Mutating a nanobody against a Streptomyces STAS domain protein

The surface this nanobody covers is a largely helical patch, bordered by loops, on a STAS domain-containing protein from an unclassified Streptomyces. Isoleucine, leucine, valine and methionine lie there alongside polar and charged side chains. All structures and outcomes described here are computed predictions, and none has been checked at the bench.

Target sequence: MTNHVLTVSTQDDASGARVLVVSGDLDYHSASLLSGAFEEQGFAPGTRYVLDLTELMYCDSTGITVMLSAYQRARAAGCALEIAGVNDDLSRVFRIMGLDQVFTLVPTVEEALGRPTS

Starting nanobody: QVQLVESGGGLVQAGGSLRLSCAASGRTFDIFGMGWFRQAPGKERESVAAITFDIDFTHYADSVKGRFTISRDNSKNTVYLQMNSLKPEDTAVYYCAAVPALFSFRRPLYGYWGQGTQVTVSS

Folding the sequences together gives this model.
Amino acid sequence: MTNHVLTVSTQDDASGARVLVVSGDLDYHSASLLSGAFEEQGFAPGTRYVLDLTELMYCDSTGITVMLSAYQRARAAGCALEIAGVNDDLSRVFRIMGLDQVFTLVPTVEEALGRPTS
Amino acid sequence: QVQLVESGGGLVQAGGSLRLSCAASGRTFDIFGMGWFRQAPGKERESVAAITFDIDFTHYADSVKGRFTISRDNSKNTVYLQMNSLKPEDTAVYYCAAVPALFSFRRPLYGYWGQGTQVTVSS
Repeated sequence: MTNHVLTVSTQDDASGARVLVVSGDLDYHSASLLSGAFEEQGFAPGTRYVLDLTELMYCDSTGITVMLSAYQRARAAGCALEIAGVNDDLSRVFRIMGLDQVFTLVPTVEEALGRPTS
Repeated sequence: QVQLVESGGGLVQAGGSLRLSCAASGRTFDIFGMGWFRQAPGKERESVAAITFDIDFTHYADSVKGRFTISRDNSKNTVYLQMNSLKPEDTAVYYCAAVPALFSFRRPLYGYWGQGTQVTVSS
């Protein structure tokens, strides 16, 4: 089984959103890369943030904990945090924990950014 | 095998209170979190409340906020649902569910579910 290195990059989108693009395996070894990216980025009031999970290949409970922490911090700061591109397997975990009713989930990053889908 | 056993259901008058509990037994692993769901006749099962064990996070459905409180005891693997100010629309079978702390999306994740406990609220 091939492990995929986690990468997290941040981008300012033309829509005004700040996008965190996640690729690879998000687990207890790599979760600090995502939590560190959120800490460096911060949450500015009134700003919309998009966590792009389209290229996420693996996620364990530590990864979900980082996402919950970020959600709580964004809410406390008066920011919107949207999560885009969640695959079917992660969606099942979210449903069991009721997190599909907590997170703002958008099917694709394009929809989160208000772009036409094709 | 992991077993979840709900208890505390029953018949209660509107405005009353009930306390549900859910205990995990058998071959248990560390649990990431647990939740309560309910299903009324002819309706889809819906999330009621959830709690995670590693981070202090709770969630409530809008229909129960302010009336229901989810909590856990100091040990892992047991949660409670305190239901106050009960209404007839709260009538349902209440289910407990749990997610283990170590899981993989590369293998099927089934989650653990209890068999349910009936709550009936009369007017």

Residues are numbered sequentially along each chain, without an antibody numbering scheme. The nanobody uses all three binding loops, CDR1 to CDR3, and some framework. It serves as the first running best, and each trial mutates the running best and is compared with it.

Trial 1 makes R106Y in CDR3, and predicted affinity is essentially unchanged. Arginine forms a salt bridge with target D25 and rests against target Y58, whereas tyrosine finds no lasting partner. The salt bridge therefore seems to be worth little, as is common for charge pairs exposed to water. The mutation is not kept.

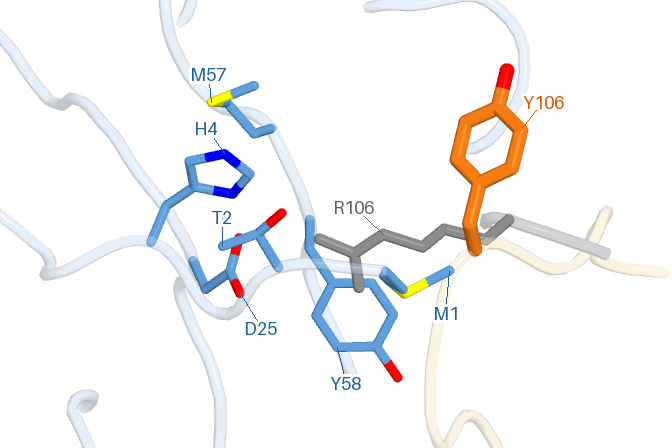
R106Y, with the old side chain in gray, the new one in orange and target residues, including D25 and Y58, in blue. In every panel, a dashed line is a polar contact in that particular model; the description keeps to bonds found in a majority of the models.

Trial 2, F105W in CDR3, is about level by the score. Phenylalanine touches target Y58, C59, D89 and L90. Tryptophan keeps these, reaches target L56, M57 and N87, and hydrogen-bonds to the M57 backbone. A wider footprint need not be a better one, and F105 stays.

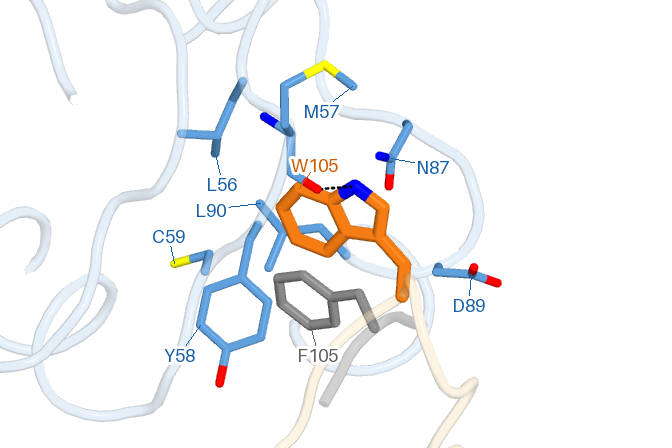
F105W beside target M57, Y58, C59, D89 and L90.

With S104G in CDR3, trial 3, predicted affinity rises. Serine leans on target Y58, while glycine has no steady contact, so the contacts offer no clear explanation. Glycine may let the loop adopt a more comfortable backbone shape. This design becomes the running best.

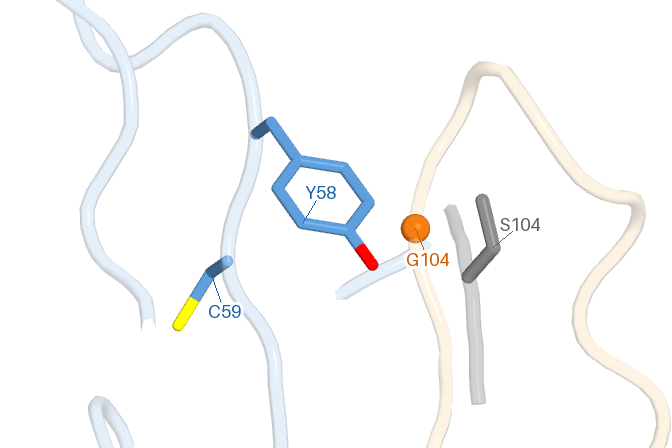
S104G near target Y58 and C59.

Trial 4 puts F32N in CDR1, and predicted affinity falls sharply. The ring lies against target S61 and I64, and with asparagine the nanobody cannot be placed reliably on the target. A small polar amide is probably a poor cover for that isoleucine.

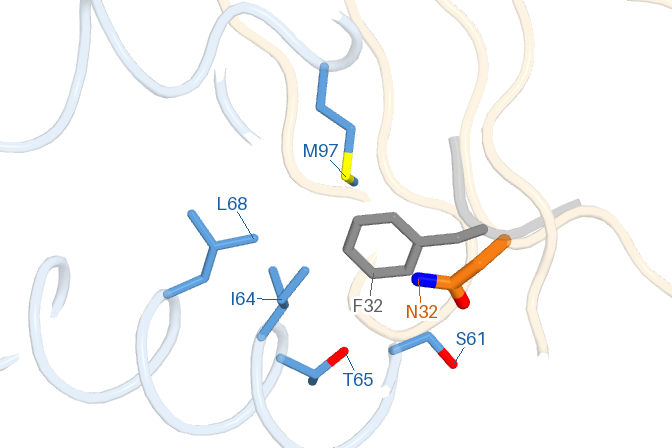
F32N with target S61, I64 and M97.

Trial 5, F57R in CDR2, is far inferior by the score. Phenylalanine sits among target L68, Q72, L99 and V102, but the arginine variant has no dependable binding arrangement. The likely cost is bringing a charge into mostly hydrocarbon surroundings.

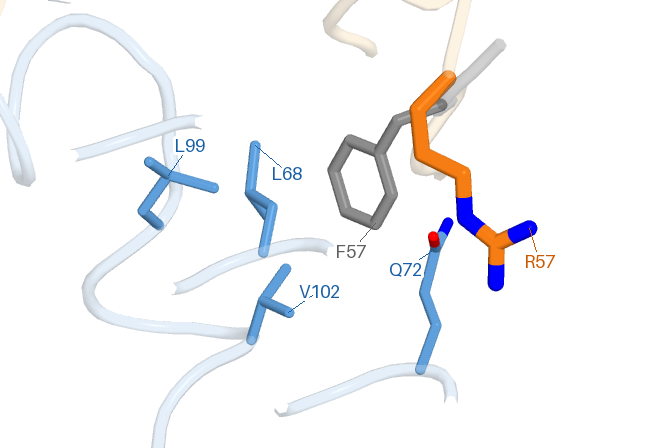
F57R with target L68, Q72, L99 and V102.

In trial 6, A50F in CDR2 gives higher predicted affinity. Alanine reaches only target M97, while phenylalanine spans both I96 and M97, plausibly filling space over these nonpolar side chains. Binder H59 also gains a hydrogen bond to target Q101. A50F joins S104G in the running best.

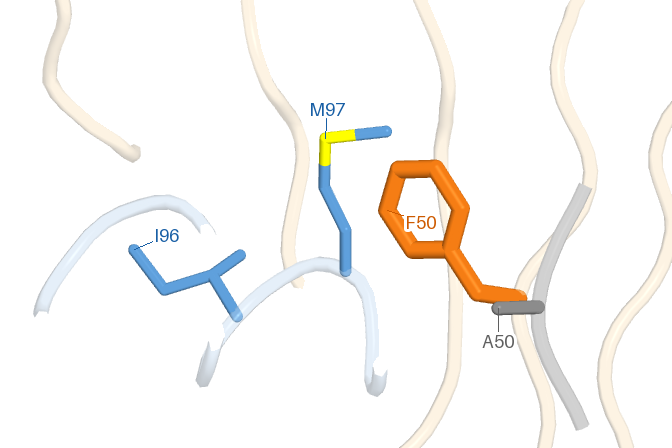
A50F beside target I96 and M97.

Trial 7 makes F105M in CDR3, and predicted affinity is much lower. In the running best, F105 hydrogen-bonds through its backbone to target Y58. Methionine contacts target Y58, C59, D89 and L90 and pairs its backbone with that of C59. However, the nanobody shifts, and its F50 and V99 leave target I96, which may outweigh the local gains.

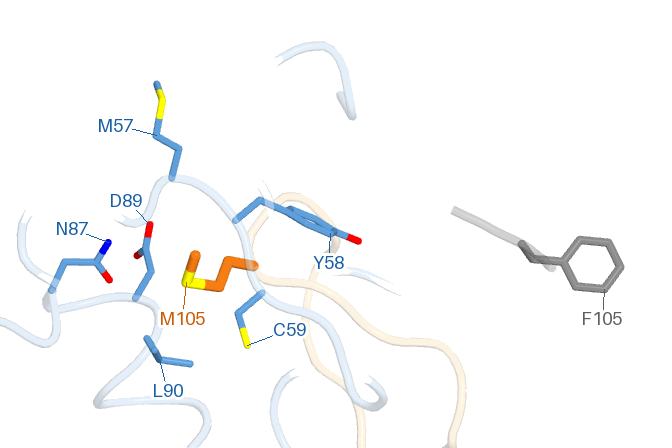
F105M with target Y58, C59, D89 and L90.

For trial 8 the mutation is I55K in CDR2, and predicted affinity falls steeply. Isoleucine rests on target T65, and with lysine no convincing complex emerges. A long, charged side chain seems ill suited to this stretch of helix.

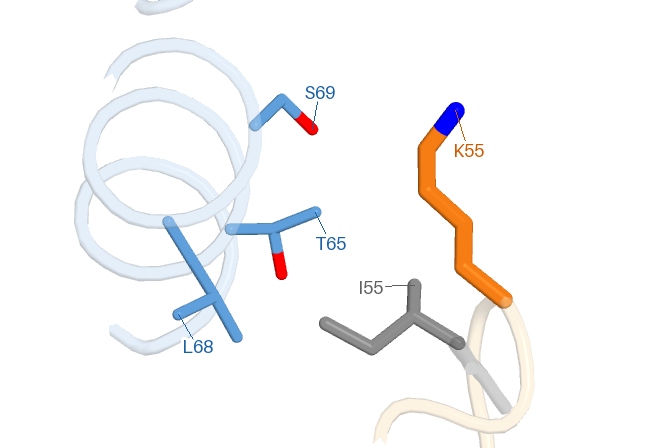
I55K near target T65, L68 and S69.

F32L in CDR1, trial 9, proves far inferior by the score. Leucine touches the same target residues as phenylalanine: S61, I64 and M97. Elsewhere, CDR3 loses contacts with target Y58 and D60. Hydrophobicity alone appears insufficient here, and the ring's size or flatness may matter.

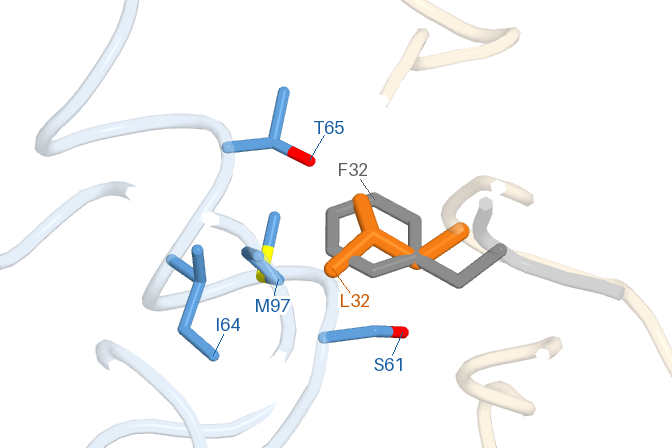
F32L beside target S61, I64 and M97.

Trial 10 introduces V99Y in CDR3, and predicted affinity is lower. Valine touches target I96. Tyrosine keeps that contact, reaches target M97 and hydrogen-bonds to the I96 backbone, but binder F37 and F50 both lose I96. The larger residue may crowd out its neighbors.

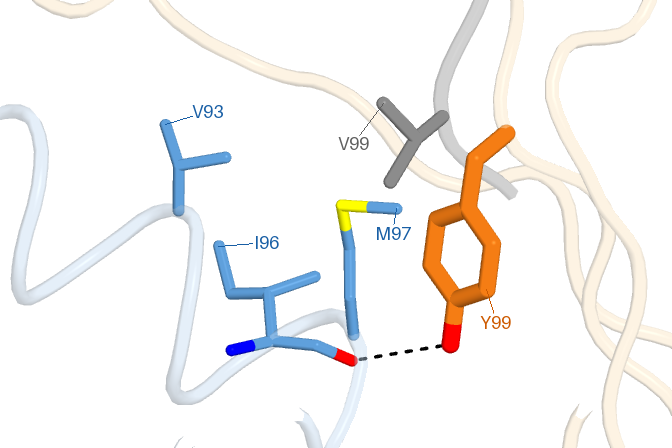
V99Y with target V93, I96 and M97.

With H59R in CDR2, trial 11, predicted affinity falls a long way. Histidine fits against target G98, Q101 and V102 and hydrogen-bonds to Q101. Arginine retains that bond and adds one to the G98 backbone, yet binder F32, F50 and F57 lose target I64, I96 and V102, respectively. The extra hydrogen bond apparently cannot repay the disturbed packing.

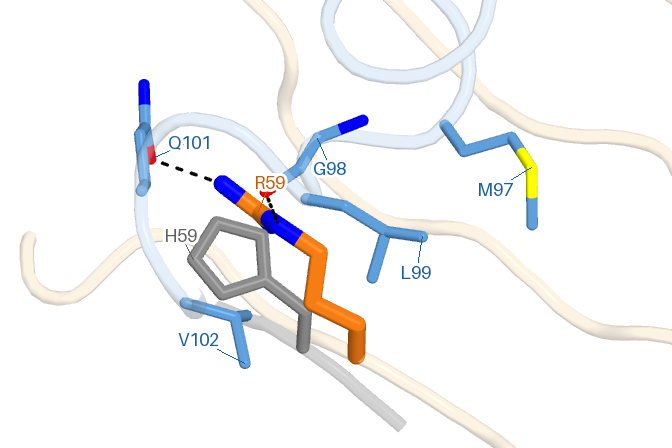
H59R beside target G98, Q101 and V102.

Trial 12, I55L in CDR2, gives much lower predicted affinity. Leucine keeps the contact with target T65 and adds L68, while binder W113 loses target I96. These changes do not readily explain so large a penalty, though isoleucine's branching near the backbone may be important.

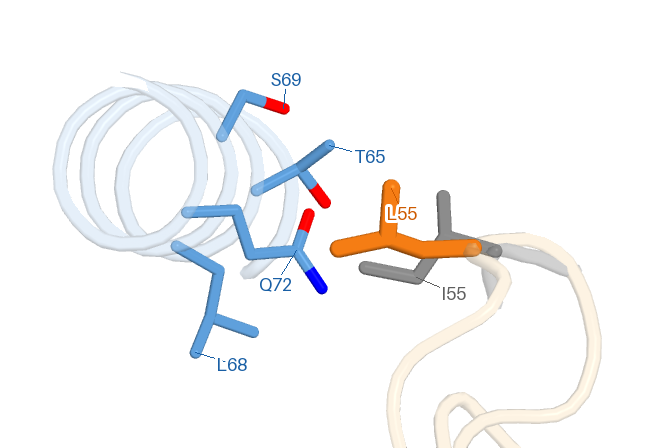
I55L near target T65, L68 and Q72.

Trial 13 makes L109A in CDR3, and the result is far inferior by the score. Leucine covers target D60, S61, I64 and V93, of which alanine retains only V93. Binder R107 also loses its backbone hydrogen bond to target Y58. A methyl group may be too small to support the loop and its packing.

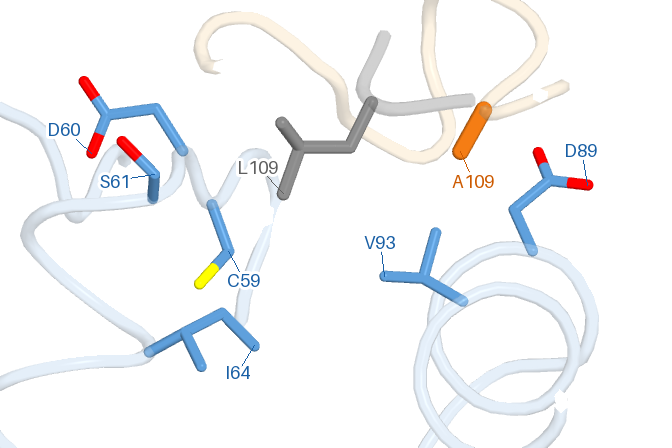
L109A with target D60, S61, I64 and V93.

Trial 14 makes L109I at the same position, and predicted affinity rises. Unlike leucine, isoleucine has no persistent target contact. Instead, binder A101 gains backbone hydrogen bonds to target S61 and binder F57 reaches target M97, while the salt bridge from binder R106 to target D25 disappears. Taken with the alanine result, this suggests that bulk here helps by shaping CDR3. L109I is carried forward with S104G and A50F.

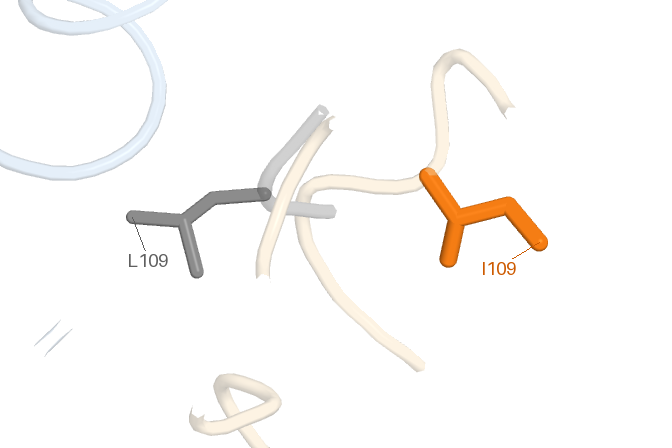
L109I, with no target residue near enough to be drawn.

In trial 15, T52L in CDR2, predicted affinity is far lower. Threonine only grazes target M97, whereas leucine meets target L68. The nanobody moves, separating its F50 from target I96 and breaking the bond between the backbones of binder A101 and target S61. Leucine probably needs more room than the site offers.

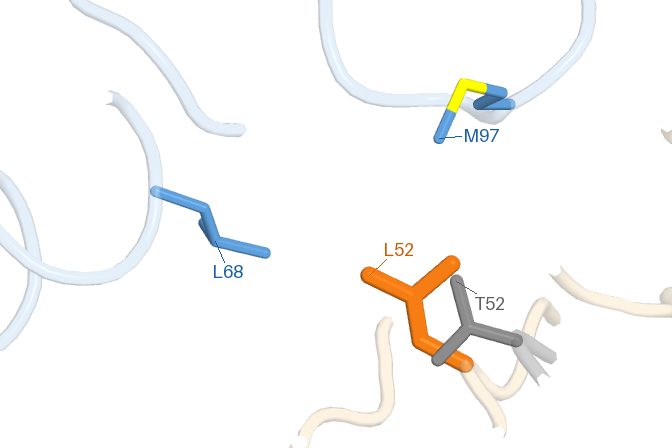
T52L near target L68 and M97.

Trial 16 applies F32N to the current running best, and predicted affinity again falls sharply. The CDR1 ring covers target S61, I64 and M97, and asparagine leaves the nanobody without a credible placement. The mutations adopted since trial 4 have not made the ring dispensable.

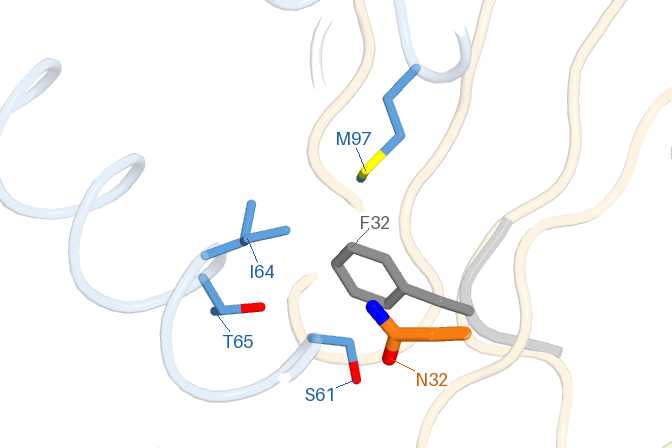
F32N with target S61, I64, T65 and M97.

Trial 17, F32S, is far inferior by the score. Of the ring's target partners, serine merely brushes S61, and binder F57 loses target M97 and L99. A new hydrogen bond from binder D54 to target T65 seems to be little compensation for the missing nonpolar contact.

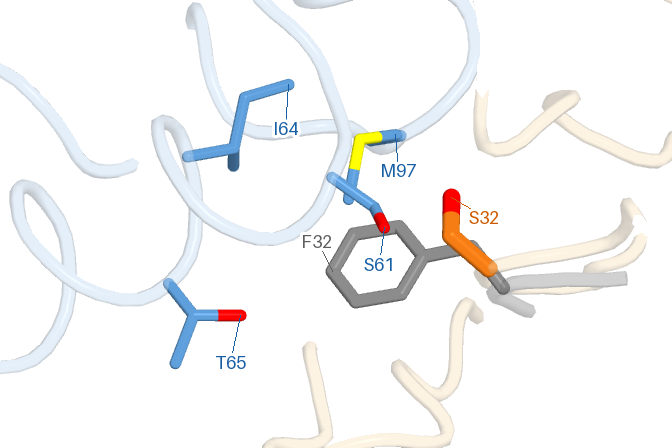
F32S beside target S61, I64, T65 and M97.

The best design overall carries A50F, S104G and L109I. It is far superior to the starting nanobody by the score, and its interface is predicted with confidence.

Final sequence: QVQLVESGGGLVQAGGSLRLSCAASGRTFDIFGMGWFRQAPGKERESVAFITFDIDFTHYADSVKGRFTISRDNSKNTVYLQMNSLKPEDTAVYYCAAVPALFGFRRPIYGYWGQGTQVTVSS

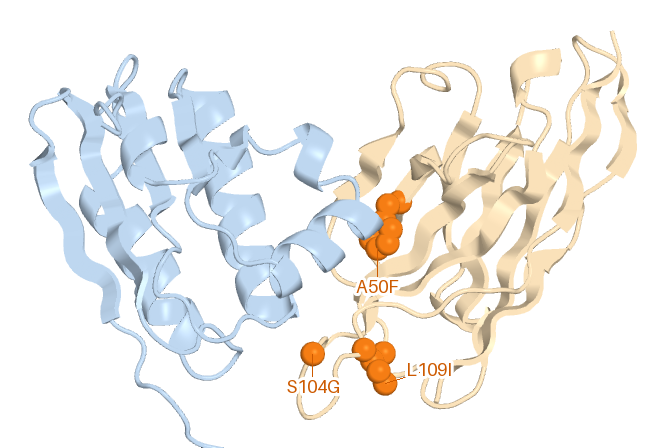
The whole final complex, with the target in pale blue, the binder in pale orange and the side chains changed by A50F, S104G and L109I as orange spheres.

The predictions favor a binder that lays aromatic rings over this target's nonpolar helical surface. Binder F32 covers target S61, I64 and M97, and binder F57 covers target L68, M97, L99 and V102. Binder F50 spans target I96 and M97, with F37, V99 and W113 of the binder also gathered around I96. In CDR3, F103 lies against a patch that includes target I64, L90 and V93. Hydrogen bonds run from binder H59 to target Q101, from the binder A101 backbone to target S61, and from binder Y110 to target D89. Of these binder residues, F37, A101, F103, Y110 and W113 are never mutated, so their importance is inferred from contacts alone.

Around the rings, the predictions favor isoleucine at binder positions 55 and 109, threonine at 52, histidine at 59, valine at 99, glycine at 104 and an aromatic residue at 105, while the charge at 106 appears optional. They disfavor smaller or polar replacements for F32, a positive charge at 55, 57 or 59, alanine at 109, and extra bulk at 52 or 99. Even leucine and isoleucine are not interchangeable, and new contacts tend not to pay when they come at the expense of packing on target I96.